The target is adenylate kinase from Bacillota: MKPLLHIYGASGSGTSTLGRYLAEQFQYAFLDSDDYFWLPTDPKFTTKRPIEQRVPLIRQDIAAAENGAVLSGSLVGWGDALIPDFTLAVRVVTDTPTRMARIKQREYARFGVRILPGGDMYDHHQAFLQWAAGYDDGGLDTRSAVLHNEWQKQLACPILTVDGTAPLAETAARVEELLCSAN

The starting minibinder is: GPMTRAEIAARRALLEEILARLRRRKRTGHFNRNPDLADVGPFDEAFVDFAMRIIERQLRELAAL

A model of the two together, with the target as the first chain:
């Protein structure tokens, strides 16, 4: 069976960066959960894909992957049908100040002046920062660390928890070791 | 260690309050925690349904203590 790795954590924790690194190293397909949750509109991240379409599209892309796949991003509620398919889950933990700095840098690189005062994405950017800042202190009624702690109890595969500020090569070596020993 | 009776009651009250908020969001279709903001973040009915199941389970566990 082709491996399927799931990488999750707070926004800005480094899940996509790690996922791309692992996909390149292992020659796996890189799949970003946001590409299935959101329709590709302008501005991005504003129009939700109908829920019944998301998992079938992911499965189609997993099936097309020659050697395996890395699926980065939270699946809570909508992607849970994929849980039995995971070979290994990787939870990325990064402190909130680092996550906020990474989000601001990424959003500016992506959208430029649109996220600054007077830009057409300023309000969206501020709301996203407020949402992302609440991960560590949020309760069960939002995307939070405690909600991910409950969600991950459903996983049947091994869970590797990693530091999102660690060198990517060191994290990748730990992942490779677990993939090899799973045989 | 074991929770005291007061801690159990406080936890139950908190979980019941959160569950009531989630039920209201599901009834109204306002899945964003702050209804005055644009609908940002990956919140939908599936997320709310999952959160409610977790809270209902935790309430059952508290009732068994």
């Amino acid at each position: 069976m082709k491996p399927l790795l799931h990488i999750y954590g707070a926004s800005g924790s480094g899940t996509s960066t790690l996922g791309r690194y692992l996909a390149e190293q292992f020659q796996y397909a890189f799949l970003d959960s946001d590409d299935y949750f959101w329709l590709p509109t302008d501005p991005k991240f504003t129009t939700k894909r109908p829920i019944e379409q998301r998992v079938p599209l992911i499965r189609q892309d997993i099936a097309a992957a020659e050697n395996g796949a890395v699926l980065s991003g939270s699946l809570v509620g909508w992607g849970d049908a994929l849980i039995p398919d995971f070979t290994l889950a990787v939870r990325v933990v990064t402190d909130t100040p680092t996550r906020m700095a990474r989000i601001k840098q990424r959003e500016y690189a992506r959208f430029g002046v649109r996220i600054l005062p007077g830009g057409d994405m300023y309000d969206h950017h501020q709301a996203f920062l407020q949402w992302a800042a609440g991960y560590d202190d949020g309760g069960l009624d939002t995307r939070s660390a405690v909600l991910h702690n409950e969600w991950q109890k459903q996983l049947a595969c091994p869970i590797l928890t990693v530091d999102g500020t660690a060198p990517l090569a060191e994290t990748a070596a730990r992942v490779e070791e677990l993939l090899c020993s799973a045989n | 260690g074991p929770m005291t009776r007061a801690e159990i009651a406080a936890r139950r009250a908190l979980l019941e309050e959160i569950l009531a908020r989630l039920r209201r969001r599901k009834r109204t279709g306002h899945f964003n925690r702050n209804p005055d903001l644009a609908d940002v973040g990956p919140f939908d009915e599936a997320f709310v349904d999952f959160a409610m199941r977790i809270i209902e389970r935790q309430l059952r566990e508290l009732a068994a203590l």

All structures and outcomes here are computational predictions for the binding interface, not measurements.

## Val40Met/Ile54His

The Val40Met/Ile54His mutant looks like a large step backward in predicted binding. Originally, the binder's loop residue Val40 rests on target His124 and Ala127, and Ile54 in helix 2 meets target Leu140 and Glu150. The mutant cannot be placed reliably, and neither substitution can be blamed alone. The start remains the working design.

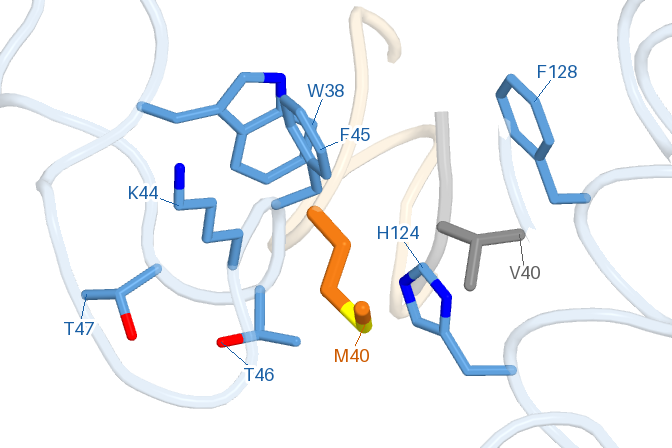
Val40Met laid onto the earlier pose near target His124 and Phe128, with the old side chain gray, the new one orange and target residues blue. Only one of the repeated predictions is pictured each time, with dashes for its possible hydrogen bonds; the text goes by what most predictions agree on, which may be fewer bonds.

## Ile55Thr

With Ile55Thr, predicted binding improves. Isoleucine in helix 2 lies against target Leu140, whereas the smaller, more polar threonine only grazes it. The benefit may arise elsewhere, as binder Arg33 now reaches target Thr142 and binder Leu37 reaches target Ala127. Thr55 joins the working design.

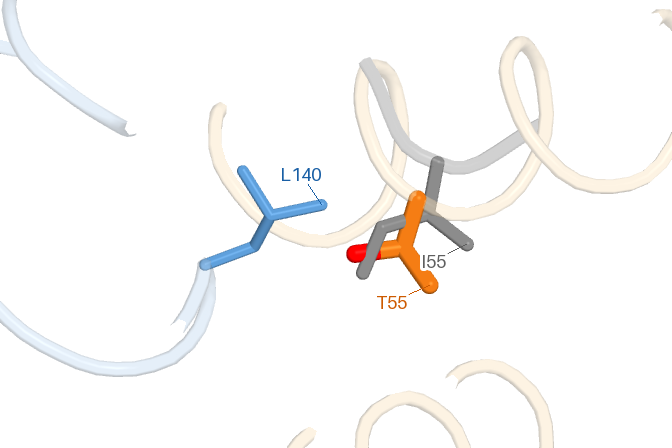
Ile55Thr beside target Leu140.

## Phe47Ile

If you make Phe47Ile, modelled binding stays about level. This helix 2 position keeps target Val76, Arg143 and Leu147 but gives up Asp141 and Thr142, suggesting that the ring's extra reach is dispensable. The substitution is not kept.

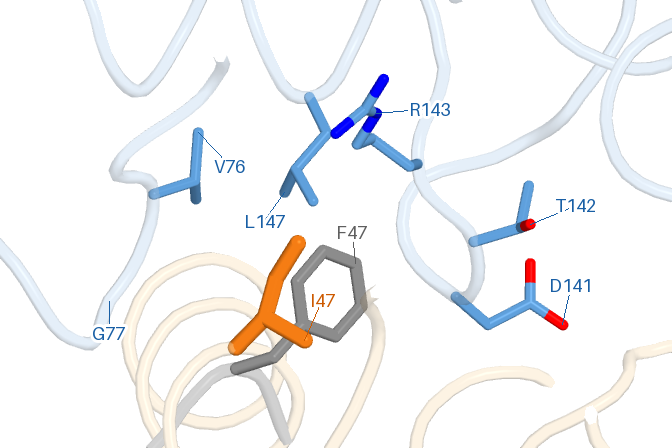
Phe47Ile among target Val76, Asp141, Thr142, Arg143 and Leu147.

## Arg21Trp

With Arg21Trp, the binder is predicted to bind far less tightly. Arg21 in helix 1 forms a salt bridge with target Asp141, which a bulky, neutral indole cannot replace. That loss may explain why no dependable pose emerges. Arg21 stays.

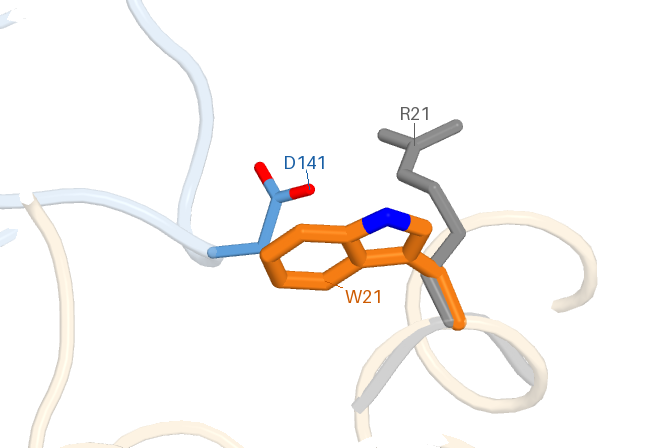
Arg21Trp laid onto the earlier pose beside target Asp141.

## Ala38Pro/Phe47Pro

The Ala38Pro/Phe47Pro mutant looks like an improvement in the predictions. In the binder's loop, Ala38 has no steady partner, while Pro38 meets target Ala127. Pro47 retains only target Val76, but binder Pro42 gains contact with target Trp38 and a backbone hydrogen bond to target Arg143.

Proline restricts the backbone and may help shape the loop and the first turn of helix 2, though the two effects cannot be separated. Both substitutions are carried forward.

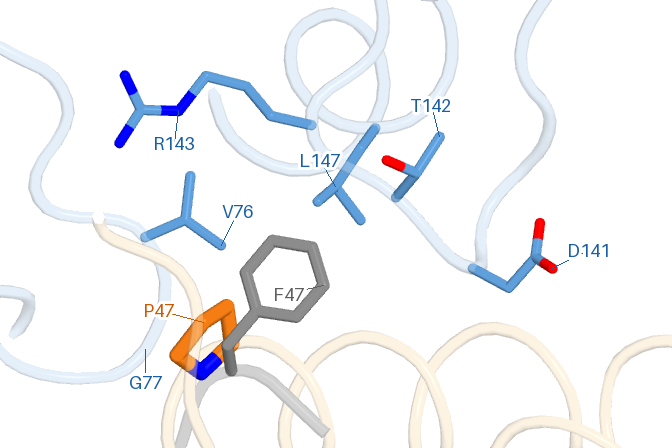
Phe47Pro near target Val76, Arg143 and Leu147.

## Phe50Ile

If Phe50Ile were made, binding would be expected to suffer badly. Phe50 in helix 2 spans target Val76, Leu147, Glu150 and Trp151, while isoleucine reaches only Val76 and Gly77. The shorter, branched side chain probably leaves this largely hydrophobic patch underfilled. Phe50 stays.

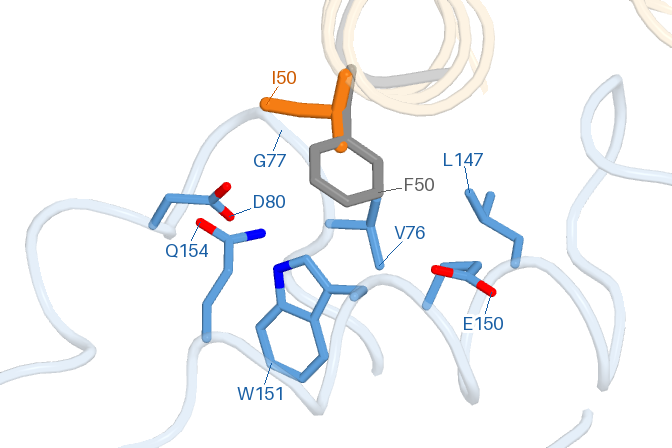
Phe50Ile among target Val76, Gly77, Leu147 and Trp151.

## Asn32Asp

Make Asn32Asp, and computed binding hardly moves. Either loop residue only brushes target Ala127 and Trp131, so the added charge probably has little to act on. The working design is unchanged.

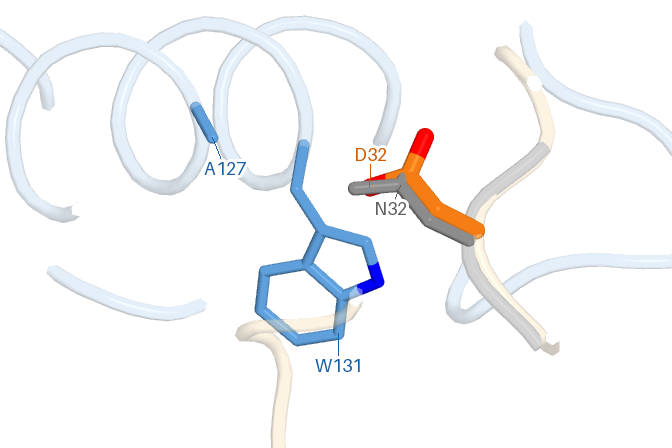
Asn32Asp near target Ala127 and Trp131.

## Arg25Met

With Arg25Met, the modelled binder appears to hold the target more tightly. Arg25 in helix 1 lies against target Asp141, forms a salt bridge with it and hydrogen bonds to its backbone. Methionine keeps only the packing.

However, binder Arg33 now forms its own salt bridge with target Asp141, and binder Ile18 gains target Leu140. This rearrangement may more than repay the lost polar bonds. Met25 is carried forward.

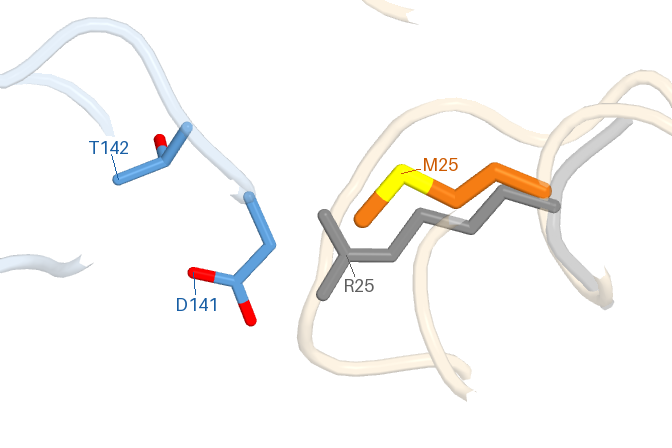
Arg25Met beside target Asp141 and Thr142.

## Val40Ser

The Val40Ser mutant looks like a wash in the predictions. Serine keeps valine's contacts with target His124, Ala127 and Phe128 and adds a hydrogen bond to the His124 backbone, perhaps offsetting its smaller nonpolar surface. The loop keeps Val40.

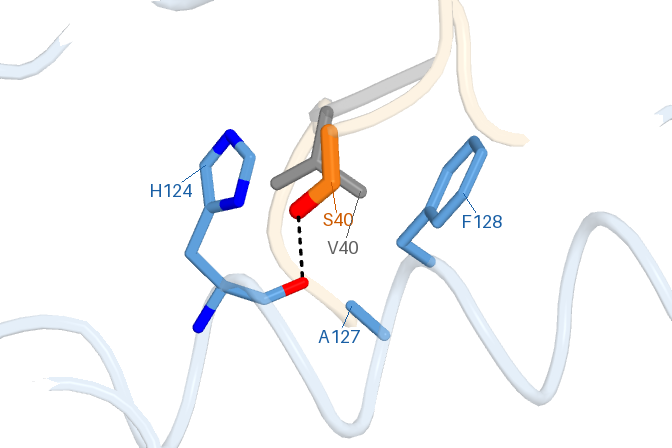
Val40Ser near target His124, Ala127 and Phe128.

## Asp44Tyr

If Asp44Tyr were made, predicted binding would be severely compromised. Asp44, at the end of the binder's loop, touches target Phe37 and Ile51 and forms a salt bridge with target Arg54. Tyrosine removes the charge and adds bulk, either of which could explain the lack of a reliable pose. Asp44 stays.

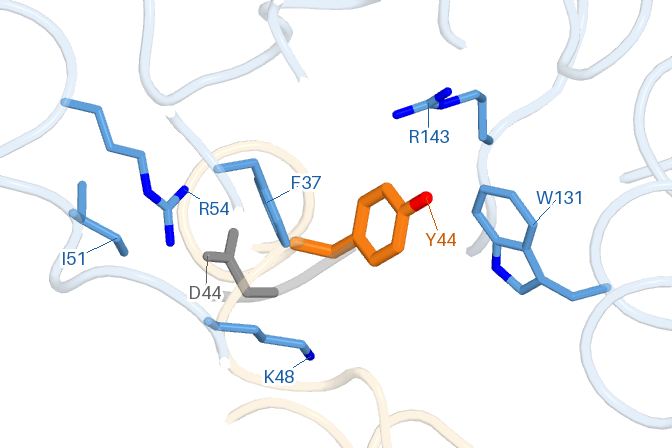
Asp44Tyr laid onto the earlier pose near target Phe37, Ile51 and Arg54.

## Arg33Tyr

If you make Arg33Tyr, predicted binding stays roughly put. This loop position loses its salt bridge but still touches target Asp141 and Thr142. A new hydrogen bond to target Gln130 and contact with target Trp131 plausibly compensate. The substitution is not adopted.

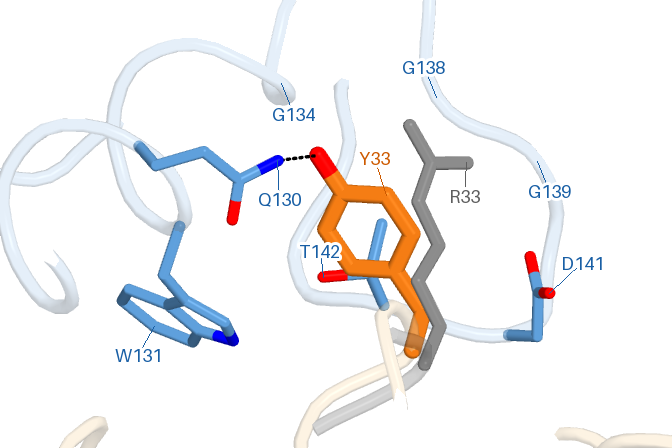
Arg33Tyr among target Gln130, Trp131, Asp141 and Thr142.

## Ile18Arg/Asp44Tyr

With Ile18Arg/Asp44Tyr, the binder is expected to bind much more weakly. Ile18 in helix 1 normally lies against target Leu140 and Asp141, and binder Asp44 pairs with target Arg54, but the mutant has no trustworthy placement. Asp44Tyr is already very damaging alone, so this says little about Arg18. Neither is kept.

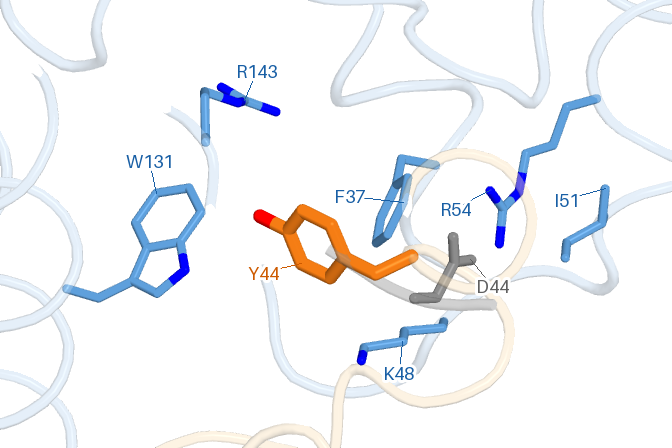
Asp44Tyr from the double mutant, laid onto the earlier pose near target Phe37 and Arg54.

## Val40Lys/Ala46Ile

The Val40Lys/Ala46Ile mutant looks like a major setback in computed binding. The binder shifts: Lys40 keeps only target His124, and position 46 in helix 2 leaves target Ile51, Gly77 and Trp78 for Asp141 and Thr142. Binder Asp39 also loses its salt bridge with target Lys48. One or both larger side chains may not fit the original pose, and neither is carried forward.

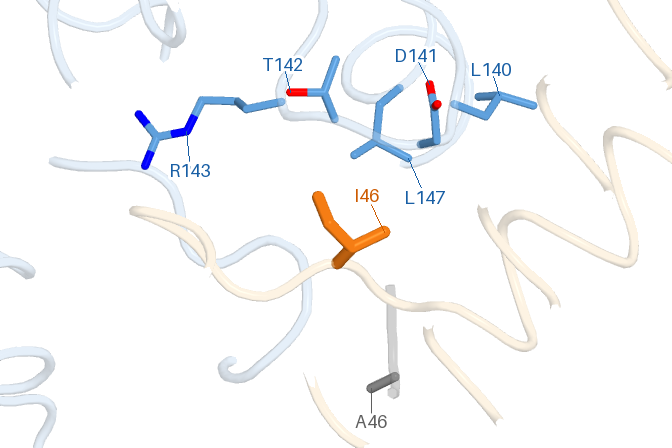
Ala46Ile near target Asp141 and Thr142, with the old binder laid onto the new pose.

## Phe50Tyr

If Phe50Tyr were made, modelled binding would be largely untouched. Tyrosine still covers target Val76, Leu147 and Trp151, and adds hydrogen bonds to the target backbone at Glu150 and Trp151. Together with Phe50Ile, this suggests that the ring matters and the hydroxyl adds little. Phe50 remains.

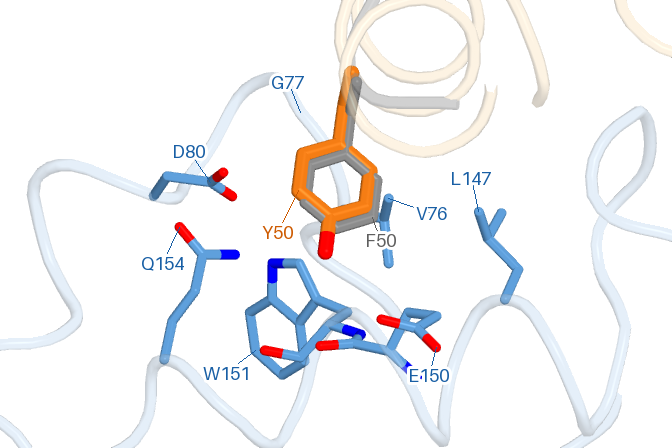
Phe50Tyr among target Val76, Leu147, Glu150 and Trp151.

## Asp44Trp

Make Asp44Trp, and predicted binding drops sharply. No convincing complex emerges. Like tyrosine, tryptophan is large and cannot form the salt bridge with target Arg54, so crowding and lost charge both remain possible causes. Asp44 is retained.

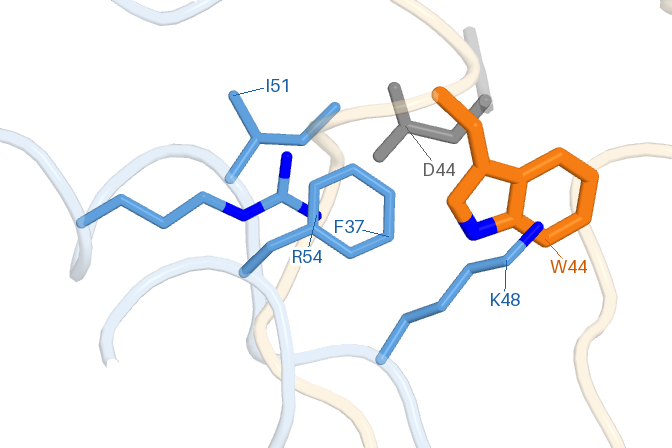
Asp44Trp laid onto the earlier pose near target Phe37, Lys48, Ile51 and Arg54.

## Phe43Asn

With Phe43Asn, the binder is predicted to hold the target far less tightly. Phe43 reaches from the loop to target Trp131, Asp141, Thr142, Arg143 and Leu147, while its backbone hydrogen bonds to target Lys48. Small, polar asparagine probably cannot fill that space, and the mutant's placement is uncertain. Phe43 stays.

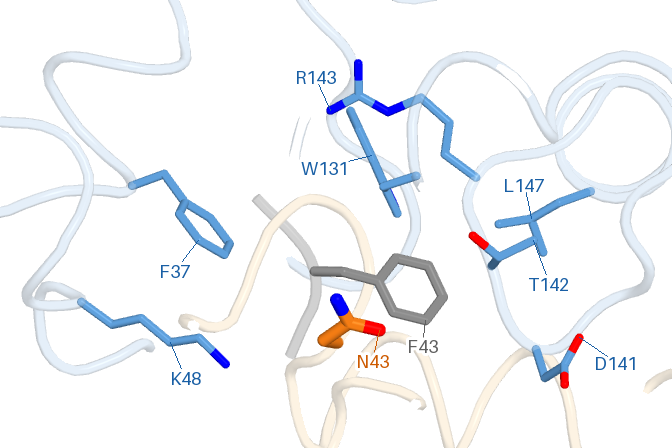
Phe43Asn near target Lys48, Trp131, Arg143 and Leu147.

## Arg33Ile/Glu45Gln

The Arg33Ile/Glu45Gln mutant looks about even in predicted binding. Binder Ile33 still touches target Asp141 and Thr142, without the salt bridge. At the start of helix 2, Glu45 rests on target Ile51, which glutamine only skims. Neither charge seems essential, though opposing effects could cancel. The pair is not kept.

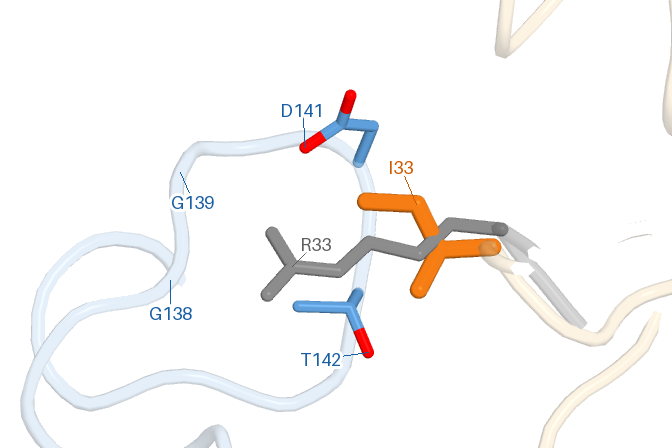
Arg33Ile beside target Asp141 and Thr142.

## Ala51Ser

If Ala51Ser were made, binding would be expected to change little. This helix 2 position keeps its contact with target Leu140 and adds a hydrogen bond to that residue's backbone, which may only repay the cost of taking the hydroxyl out of water. Ala51 stays.

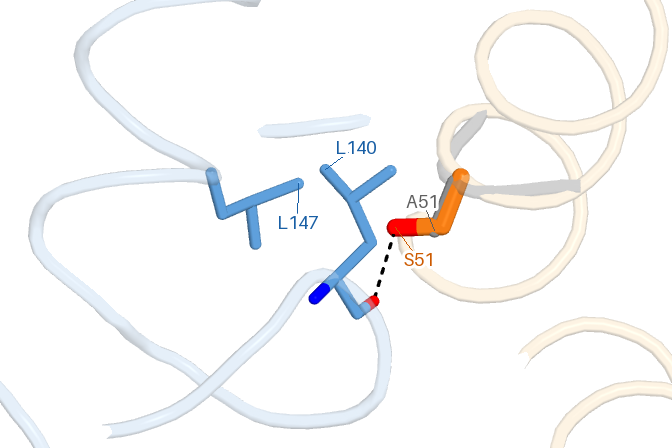
Ala51Ser beside target Leu140 and Leu147.

## What the target favors

The best design carries Arg25Met/Ala38Pro/Phe47Pro/Ile55Thr and is predicted to bind far better than the start: GPMTRAEIAARRALLEEILARLRRMKRTGHFNRNPDLPDVGPFDEAPVDFAMRITERQLRELAAL

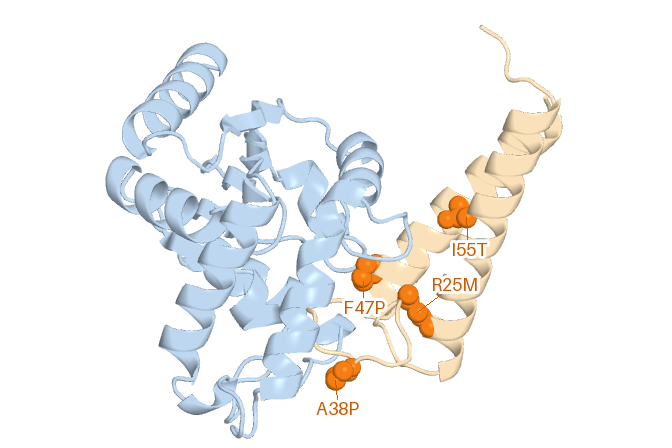
The final complex, with the target pale blue, the binder pale orange and side chains that differ from the start as orange spheres.

The predictions favor aromatic rings at two binder positions: phenylalanine at 43, against target Trp131 and the Asp141 to Arg143 loop, and phenylalanine or tyrosine at 50, against target Val76, Leu147 and Trp151. They also favor complementary charges, with binder Arg21 facing target Asp141 and binder Asp44 facing target Arg54.

Around these anchors, the modelled binder does better with Met25, Thr55 and the Pro38 and Pro47 pair. Binder positions 32, 33, 45 and 51 tolerate the substitutions tried, as position 40 tolerates serine, but extra hydrogen bonds bring no clear gain.

The predictions argue against removing either ring or putting bulky aromatics at binder positions 21 or 44. Val40Met/Ile54His and Val40Lys/Ala46Ile are also best avoided, although the responsible substitution in each pair is unresolved.